# A nanobody against LSm6, side chain by side chain

How do you grip a site that is part helix, part strand and part loop? Its nonpolar side chains need covering, while its polar groups, backbone included, need new hydrogen-bond partners wherever water is displaced. That was the problem for a nanobody facing the eukaryotic U6 snRNA-associated Sm-like protein LSm6.

The target sequence: MAEQEAAPAAPIGSPSDFLKNTVGQLVSVRLNSGVDYRGILSCLDAYLNIAMEQTEEVVNGQVRNRYGDSFIRGNNVLYISKVTTS

The starting nanobody: EVQLVESGGGLVQPGRSLTLSCAASGFTSNIKDVGWYRQAPGKQRELVAAILPIILLYADSVKGRFTISRDNAKNSIYLQMNSLRPEDTALYYCAIVIARDGGSYDGPGDIYWGQGTQVTVSS

Backbone model:
Amino acid sequence: MAEQEAAPAAPIGSPSDFLKNTVGQLVSVRLNSGVDYRGILSCLDAYLNIAMEQTEEVVNGQVRNRYGDSFIRGNNVLYISKVTTS
Amino acid sequence: EVQLVESGGGLVQPGRSLTLSCAASGFTSNIKDVGWYRQAPGKQRELVAAILPIILLYADSVKGRFTISRDNAKNSIYLQMNSLRPEDTALYYCAIVIARDGGSYDGPGDIYWGQGTQVTVSS
């Protein structure tokens, strides 16, 4: 019972599949400016423009501002990561 | 034939750094996505970092510590791994997605894998 646990495997997809699976989930978006935005990823378009909900501006691990819906142009995005902790 | 050759793995102490390299060859079409995945013993293979046309992806557990980069002239993909931890121990795989045409992130493509390079972080 205390041995290593292996959950049933989900199919391993491409990086694009990973990004698609992140829609609807809490993400952290780092902009080229160095600012982080955290919120629910609601939509991506073909140019990787991003719509988010319940968006928070995070600096040094602290929320500096809170927004409702937000839109981030793709050319301003440095990276996205899925937040795995609440 | 598509070939991916990873290198740079090894045994290192916690807190140290490694750079993984992946040389890609044997294709005539555009690469749309590139990525590094890892698989620890008894675990599922997971995405670590990726480059899409204008955006990067990182697993939450490695952001701020790992940096993916790509040299299109050399068809090479790199993963700079800093501040390594024992939980980073895994077989690391390079992956590419080759687009048939257009190169859009949602277009058709085939994923190709390398054989993997072992990274062991042990105190």
């Amino acid at each position: 019972m205390a041995e290593q646990e292996a959950a049933p495997a989900a199919p391993i997809g491409s990086p694009s599949d990973f990004l698609k699976n992140t829609v609807g989930q809490l993400v952290s978006v780092r902009l080229n400016s160095g600012v982080d935005y955290r919120g629910i990823l609601s939509c991506l378009d073909a140019y990787l423009n991003i719509a988010m909900e319940q968006t928070e501006e995070v600096v040094n691990g602290q929320v500096r501002n809170r927004y409702g819906d937000s839109f981030i142009r793709g050319n301003n995005v440095l990276y996205i990561s899925k937040v795995t902790t609440s | 034939e598509v070939q991916l050759v990873e290198s740079g793995g090894g045994l290192v102490q916690p807190g140290r750094s490694l750079t993984l390299s992946c040389a890609a060859s044997g294709f005539t079409s555009n690469i749309k996505d590139v990525g590094w995945y890892r698989q620890a013993p008894g675990k599922q293979r997971e995405l670590v970092a990726a480059i899409l046309p204008i955006i990067l992806l990182y697993a939450d557990s490695v952001k701020g510590r790992f940096t993916i980069s790509r040299d299109n002239a050399k068809n090479s993909i790199y993963l700079q791994m800093n501040s390594l931890r024992p939980e980073d121990t895994a077989l690391y795989y390079c992956a590419i997605v080759i687009a048939r045409d257009g190169g859009s992130y949602d277009g058709p493509g085939d994923i190709y894998w390398g054989q993997g390079t072992q990274v062991t972080v042990s105190s």

Numbering runs sequentially along each chain and follows no antibody scheme. Every structure, gain, loss and neutral result here was computed, not measured. At each step, a script made changes to the best design so far, which I'll call the reference.

## CDR3 and the strand pairing of CDR2

We began with I111N, and the result was a predicted loss. The binder's I111, in CDR3, had rested against target S14; with asparagine, the model could not place the nanobody reliably. Perhaps this spot needed a nonpolar surface, despite the neighbouring serine. The starting design remained the reference.

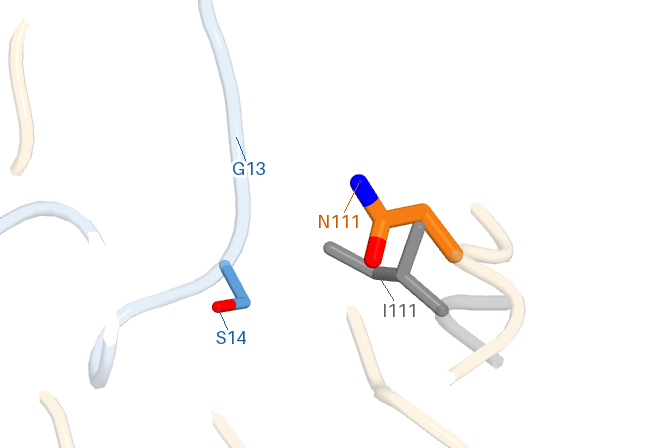
I111N beside target G13 and S14, with the old side chain gray, the new one orange and target residues blue. Only one of the repeated predictions is pictured each time, with dashes for its possible hydrogen bonds; the text follows the consensus of the predictions, so the two can differ.

Next came L56E, in CDR2, which was predicted to impair binding. The binder's L56 had made backbone hydrogen bonds with target L78 and I80, as paired strands do, while lying against L78 and Y79. Glutamate left no dependable pose, plausibly because a charge suited those hydrophobic neighbours poorly. Leucine stayed.

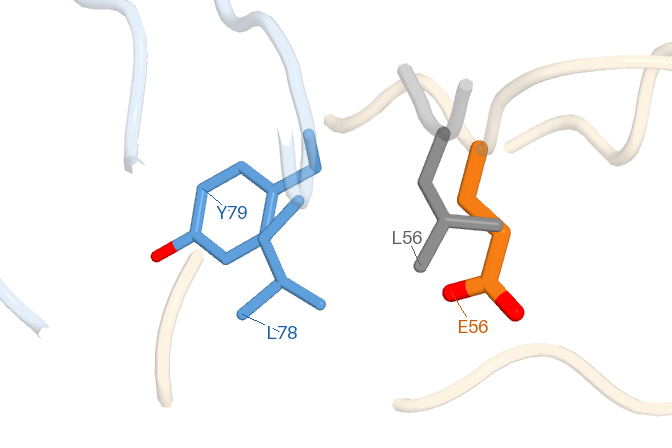
L56E with target L78 and Y79.

With Y105H, in CDR3, predicted binding was essentially unchanged. The tyrosine had covered target A46 and L48, whereas histidine made no lasting contact. Apparently that packing contributed little in this design, and the reference stood.

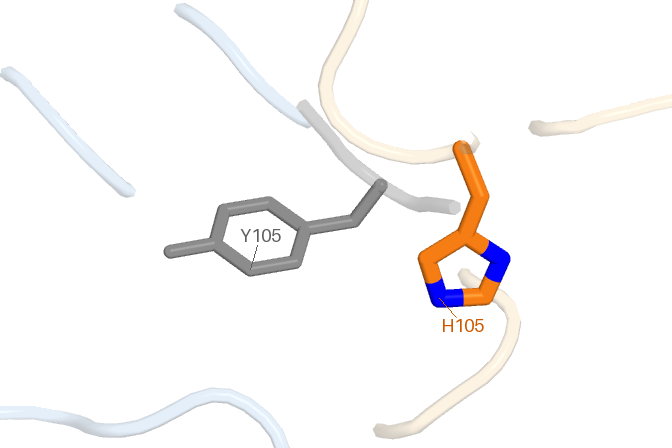
Y105H, with the old binder laid onto the new pose and no target residue close enough to draw.

Y58W, in CDR2, made the nanobody far less likely to bind, by the model. The binder's Y58 had leaned on target Y79 and bonded to the backbone of I80. Tryptophan gave no convincing complex, so its double ring may have been too bulky beside the paired strands. It was dropped.

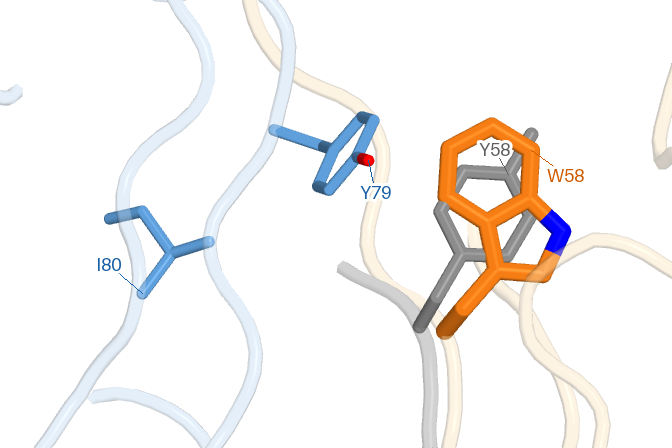
Y58W next to target Y79 and I80.

## The helix and the neighbouring hydrophobic patch

The following step, D33Q/L57I/G102P, brought a predicted gain. In CDR1, glutamine preserved aspartate's contact with target P15 and its hydrogen bonds to S16. In CDR2, isoleucine retained leucine's contacts with target P15 and L19 and also reached F18. In CDR3, neither glycine nor proline at position 102 touched the target consistently.

Elsewhere, binder L52 picked up target L48 and binder Y105 picked up L44, while binder Y37 lost its packing against I12. Fuller coverage of the helix is a tempting explanation, but this step alone could not divide the credit. All three changes entered the reference.

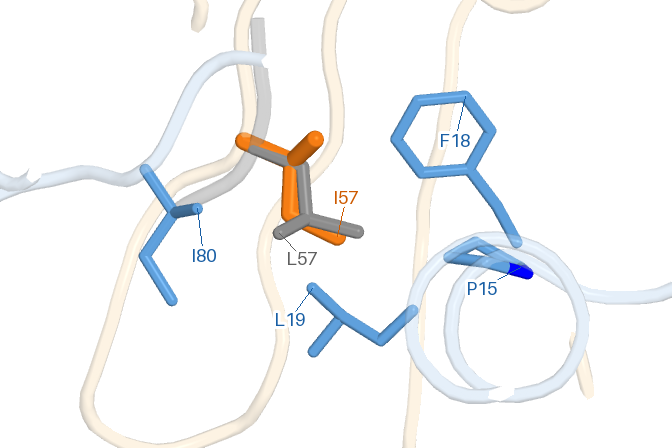
L57I among target P15, F18, L19 and I80.

I55D, in CDR2, was expected to reduce affinity sharply. The isoleucine had nestled among target L48, V77 and I80. Aspartate held no stable contact, and the nanobody adopted a different pose, probably reflecting the cost of burying a charge in a greasy patch. The reference kept I55.

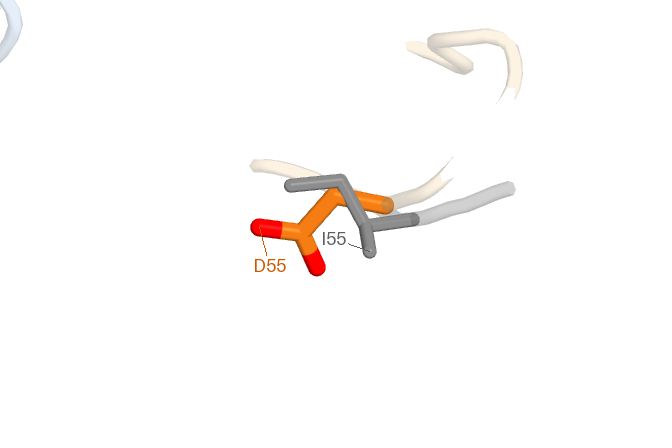
I55D, with the old binder superimposed on the new pose and no target residue near enough to show.

Back at position 58, Y58H produced a large predicted loss. Tyrosine's packing on target Y79 and backbone bond to I80 gave way to an uncertain placement. Histidine, smaller and more polar, may have been a poor partner for the target's ring, and it was not retained.

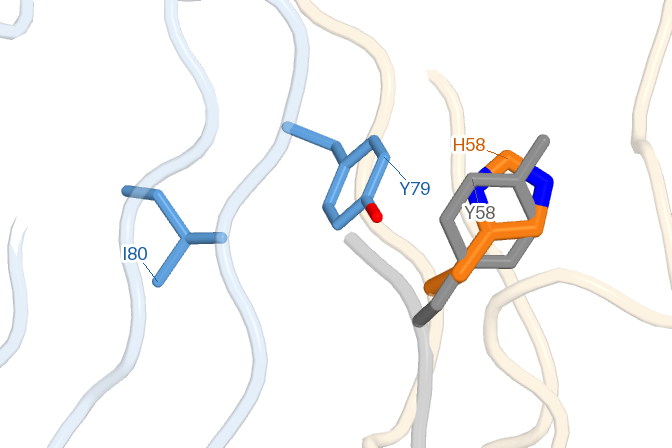
Y58H near target Y79 and I80, with the variant laid onto the earlier design's pose.

After L52W/Y105N/I111T, predicted binding was greatly reduced. Binder L52, in CDR2, had touched target P15 and L48; binder Y105 had spanned S16, L44, A46 and L48; and binder I111 had met S14. No trustworthy pose remained. Added bulk at the first position or lost nonpolar surface at the others could have been responsible, and the whole set was discarded.

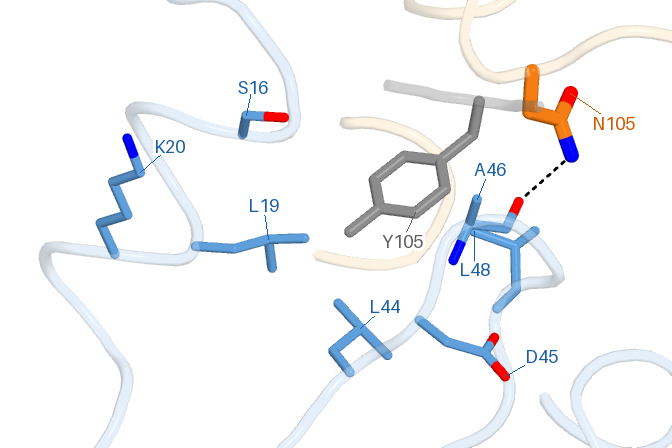
Y105N with surrounding target residues, including S16, L44, A46 and L48.

I54E/I57G/Y105H was predicted to impair binding severely. The binder's I54, in CDR2, had contacted target L48 and G74, its I57 had covered P15, F18 and L19, and its Y105 had lain over the patch around A46. The model now found no secure arrangement. Glycine stripped a side chain from against the helix, but the new charge or the histidine might also have mattered. None was kept.

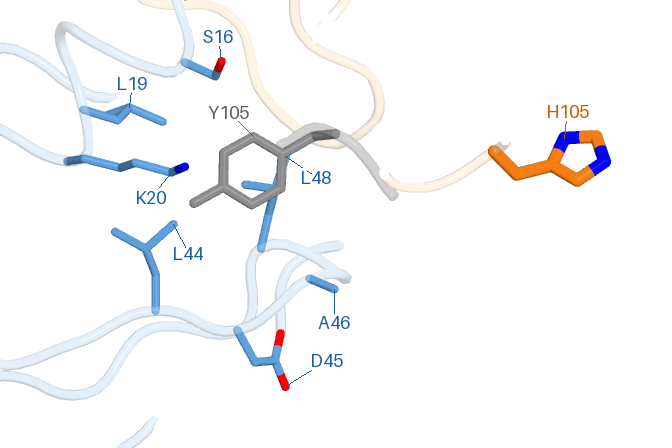
Y105H near target S16, L44, A46 and L48, with the variant placed on the earlier design's pose.

Then I57L restored the original leucine, at a large predicted loss. Where isoleucine had engaged target P15, F18 and L19, there was no longer a reliable complex. This isolated position 57: alongside Q33 and P102, isoleucine mattered, perhaps because branching nearer the backbone fitted the helix better. Yet leucine had supported a pose at the start, so context evidently counted too. I57 stayed.

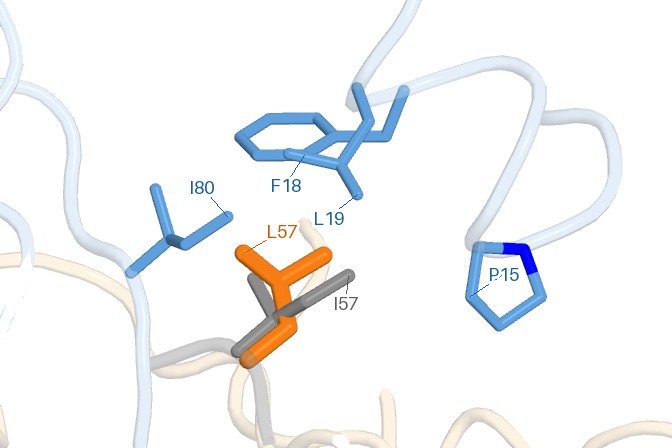
I57L facing target P15, F18, L19 and I80.

## The flanking loops and the strand edge

I111M was expected to enhance affinity, and it became the reference. Isoleucine had touched only target S14; methionine also reached G13. Its long, flexible, nonpolar chain may have followed that loop in a way asparagine could not. Meanwhile, binder Y37 regained target I12, and the backbone of binder Y58 bonded to S81. Binder K63 switched its hydrogen bond from target S81 to S28, and binder Y105 let go of L44.

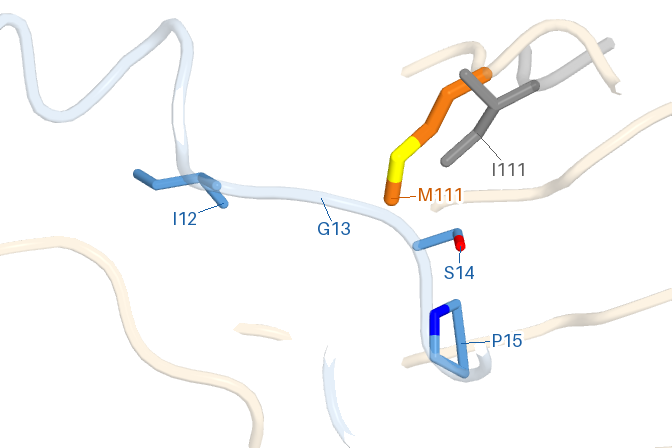
I111M alongside target I12, G13, S14 and P15.

Y58F left predicted binding about the same. Phenylalanine preserved the packing against target Y79 and the backbone's hydrogen bonds to I80 and S81, suggesting that tyrosine's hydroxyl was dispensable. With no clear gain, the reference retained tyrosine.

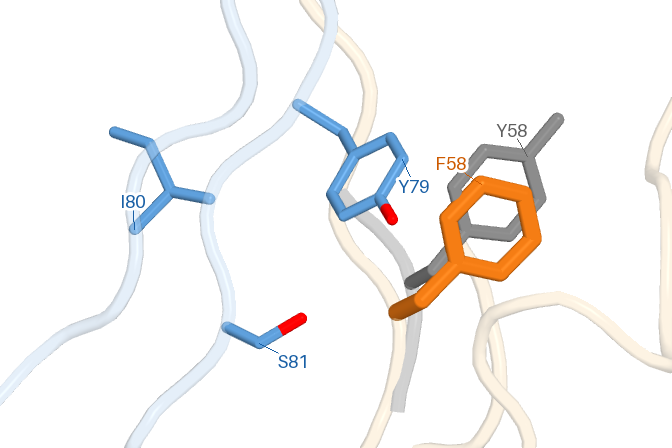
Y58F beside target Y79, I80 and S81.

Y58W was then tried on this newer reference, and predicted binding fell steeply. Tyrosine had engaged target Y79, I80 and S81, but tryptophan again yielded no credible pose and was rejected. Taken together, the variants pointed to a position suited to a single six-membered ring.

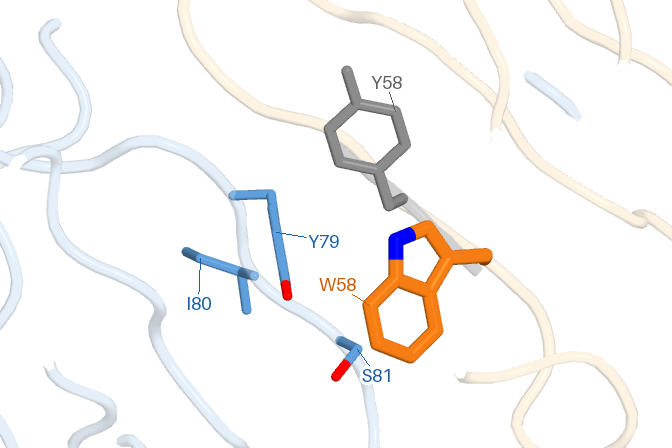
Y58W with target Y79, I80 and S81.

With I54T, the nanobody was more likely to bind, by the model. Isoleucine had pressed against target L48 and G74, whereas threonine only grazed Y47, L48, G74 and V77. The contacts did not explain the gain, though a small polar residue might have suited a partly exposed position. T54 joined the reference.

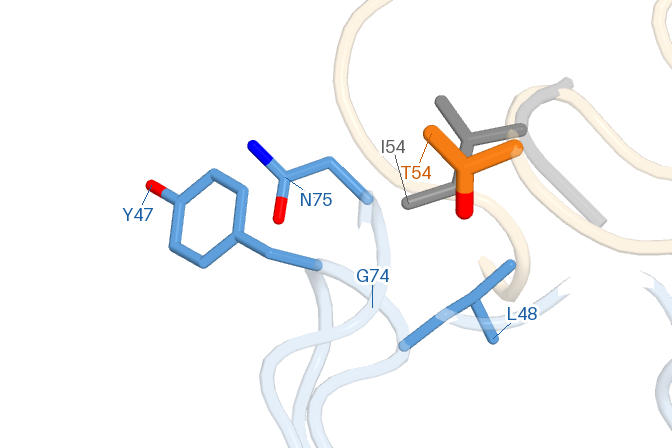
I54T near target Y47, L48, G74 and N75.

For T54P/I55V/I57L, predicted binding was reduced. Proline turned threonine's light touch into packing against target L48, G74 and N75. Valine kept isoleucine's contacts with target L48 and V77, while leucine held P15 and L19 but lost F18. Binder L52 also lost target P15 and S16, and target S81 traded its hydrogen bond with binder Y58 for one with K63. Thinner coverage of the helix was a plausible cause, though no single change could be blamed. The reference stood.

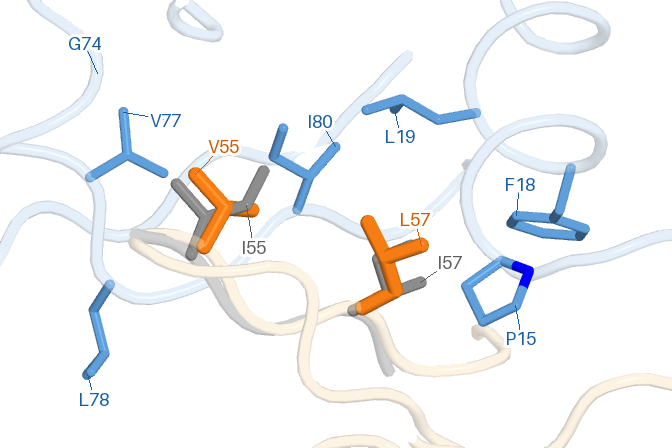
I55V/I57L with target residues including P15, F18, L19, V77 and I80.

Y58F, now alongside T54, was predicted to be roughly neutral. Phenylalanine maintained the contact with target Y79 and the backbone pairing with I80; the bond to S81 disappeared at no evident cost. Tyrosine remained.

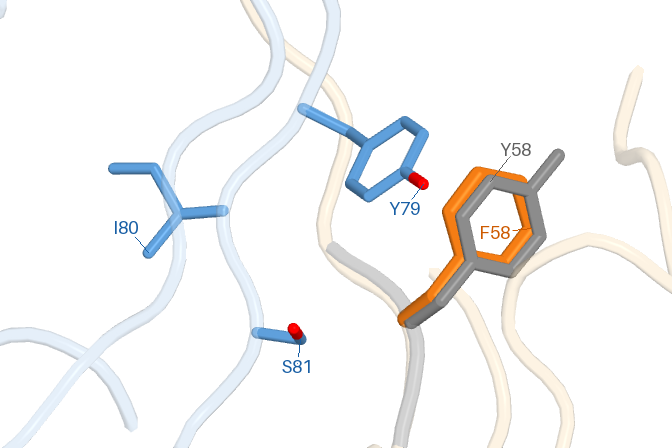
Y58F shown with target Y79, I80 and S81.

## The interface as a whole

The best design carried D33Q/I54T/L57I/G102P/I111M. It showed a large predicted gain over the start, with a confidently modelled interface.

Its sequence: EVQLVESGGGLVQPGRSLTLSCAASGFTSNIKQVGWYRQAPGKQRELVAAILPTILIYADSVKGRFTISRDNAKNSIYLQMNSLRPEDTALYYCAIVIARDPGSYDGPGDMYWGQGTQVTVSS

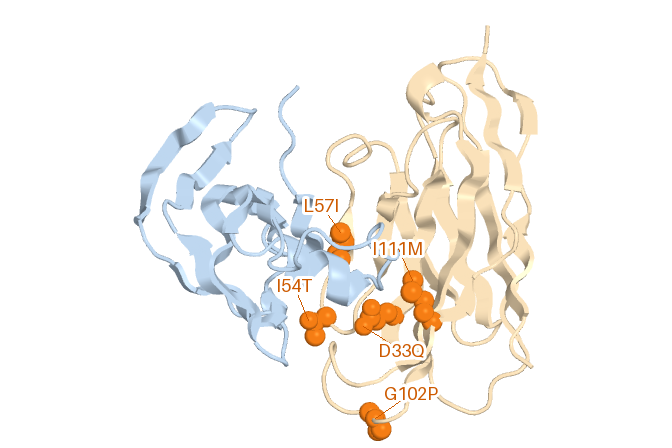
The whole final complex, with the target pale blue, the binder pale orange and side chains that differ from the start as orange spheres.

So what did this target want? The predictions favored a hydrophobic CDR2 whose backbone paired with target L78 and I80. On the binder, that meant leucine at 56, tyrosine or phenylalanine at 58, isoleucine at 55 in the nonpolar patch, and isoleucine at 57 against the helix, accompanied by L52.

Around that core, they favored threonine at 54 and methionine at 111. Binder Q33 hydrogen-bonded to target S16, framework Y37, R45 and W113 gathered around target I12, and binder D106 formed a salt bridge with target K20, although none of these was tested alone.

The predictions argued against negative charge at binder positions 55 and 56, tryptophan or histidine at 58, asparagine at 111, and a return to leucine at 57. Above all, they favored preserving the strand pairing and surrounding it with closely fitting nonpolar side chains.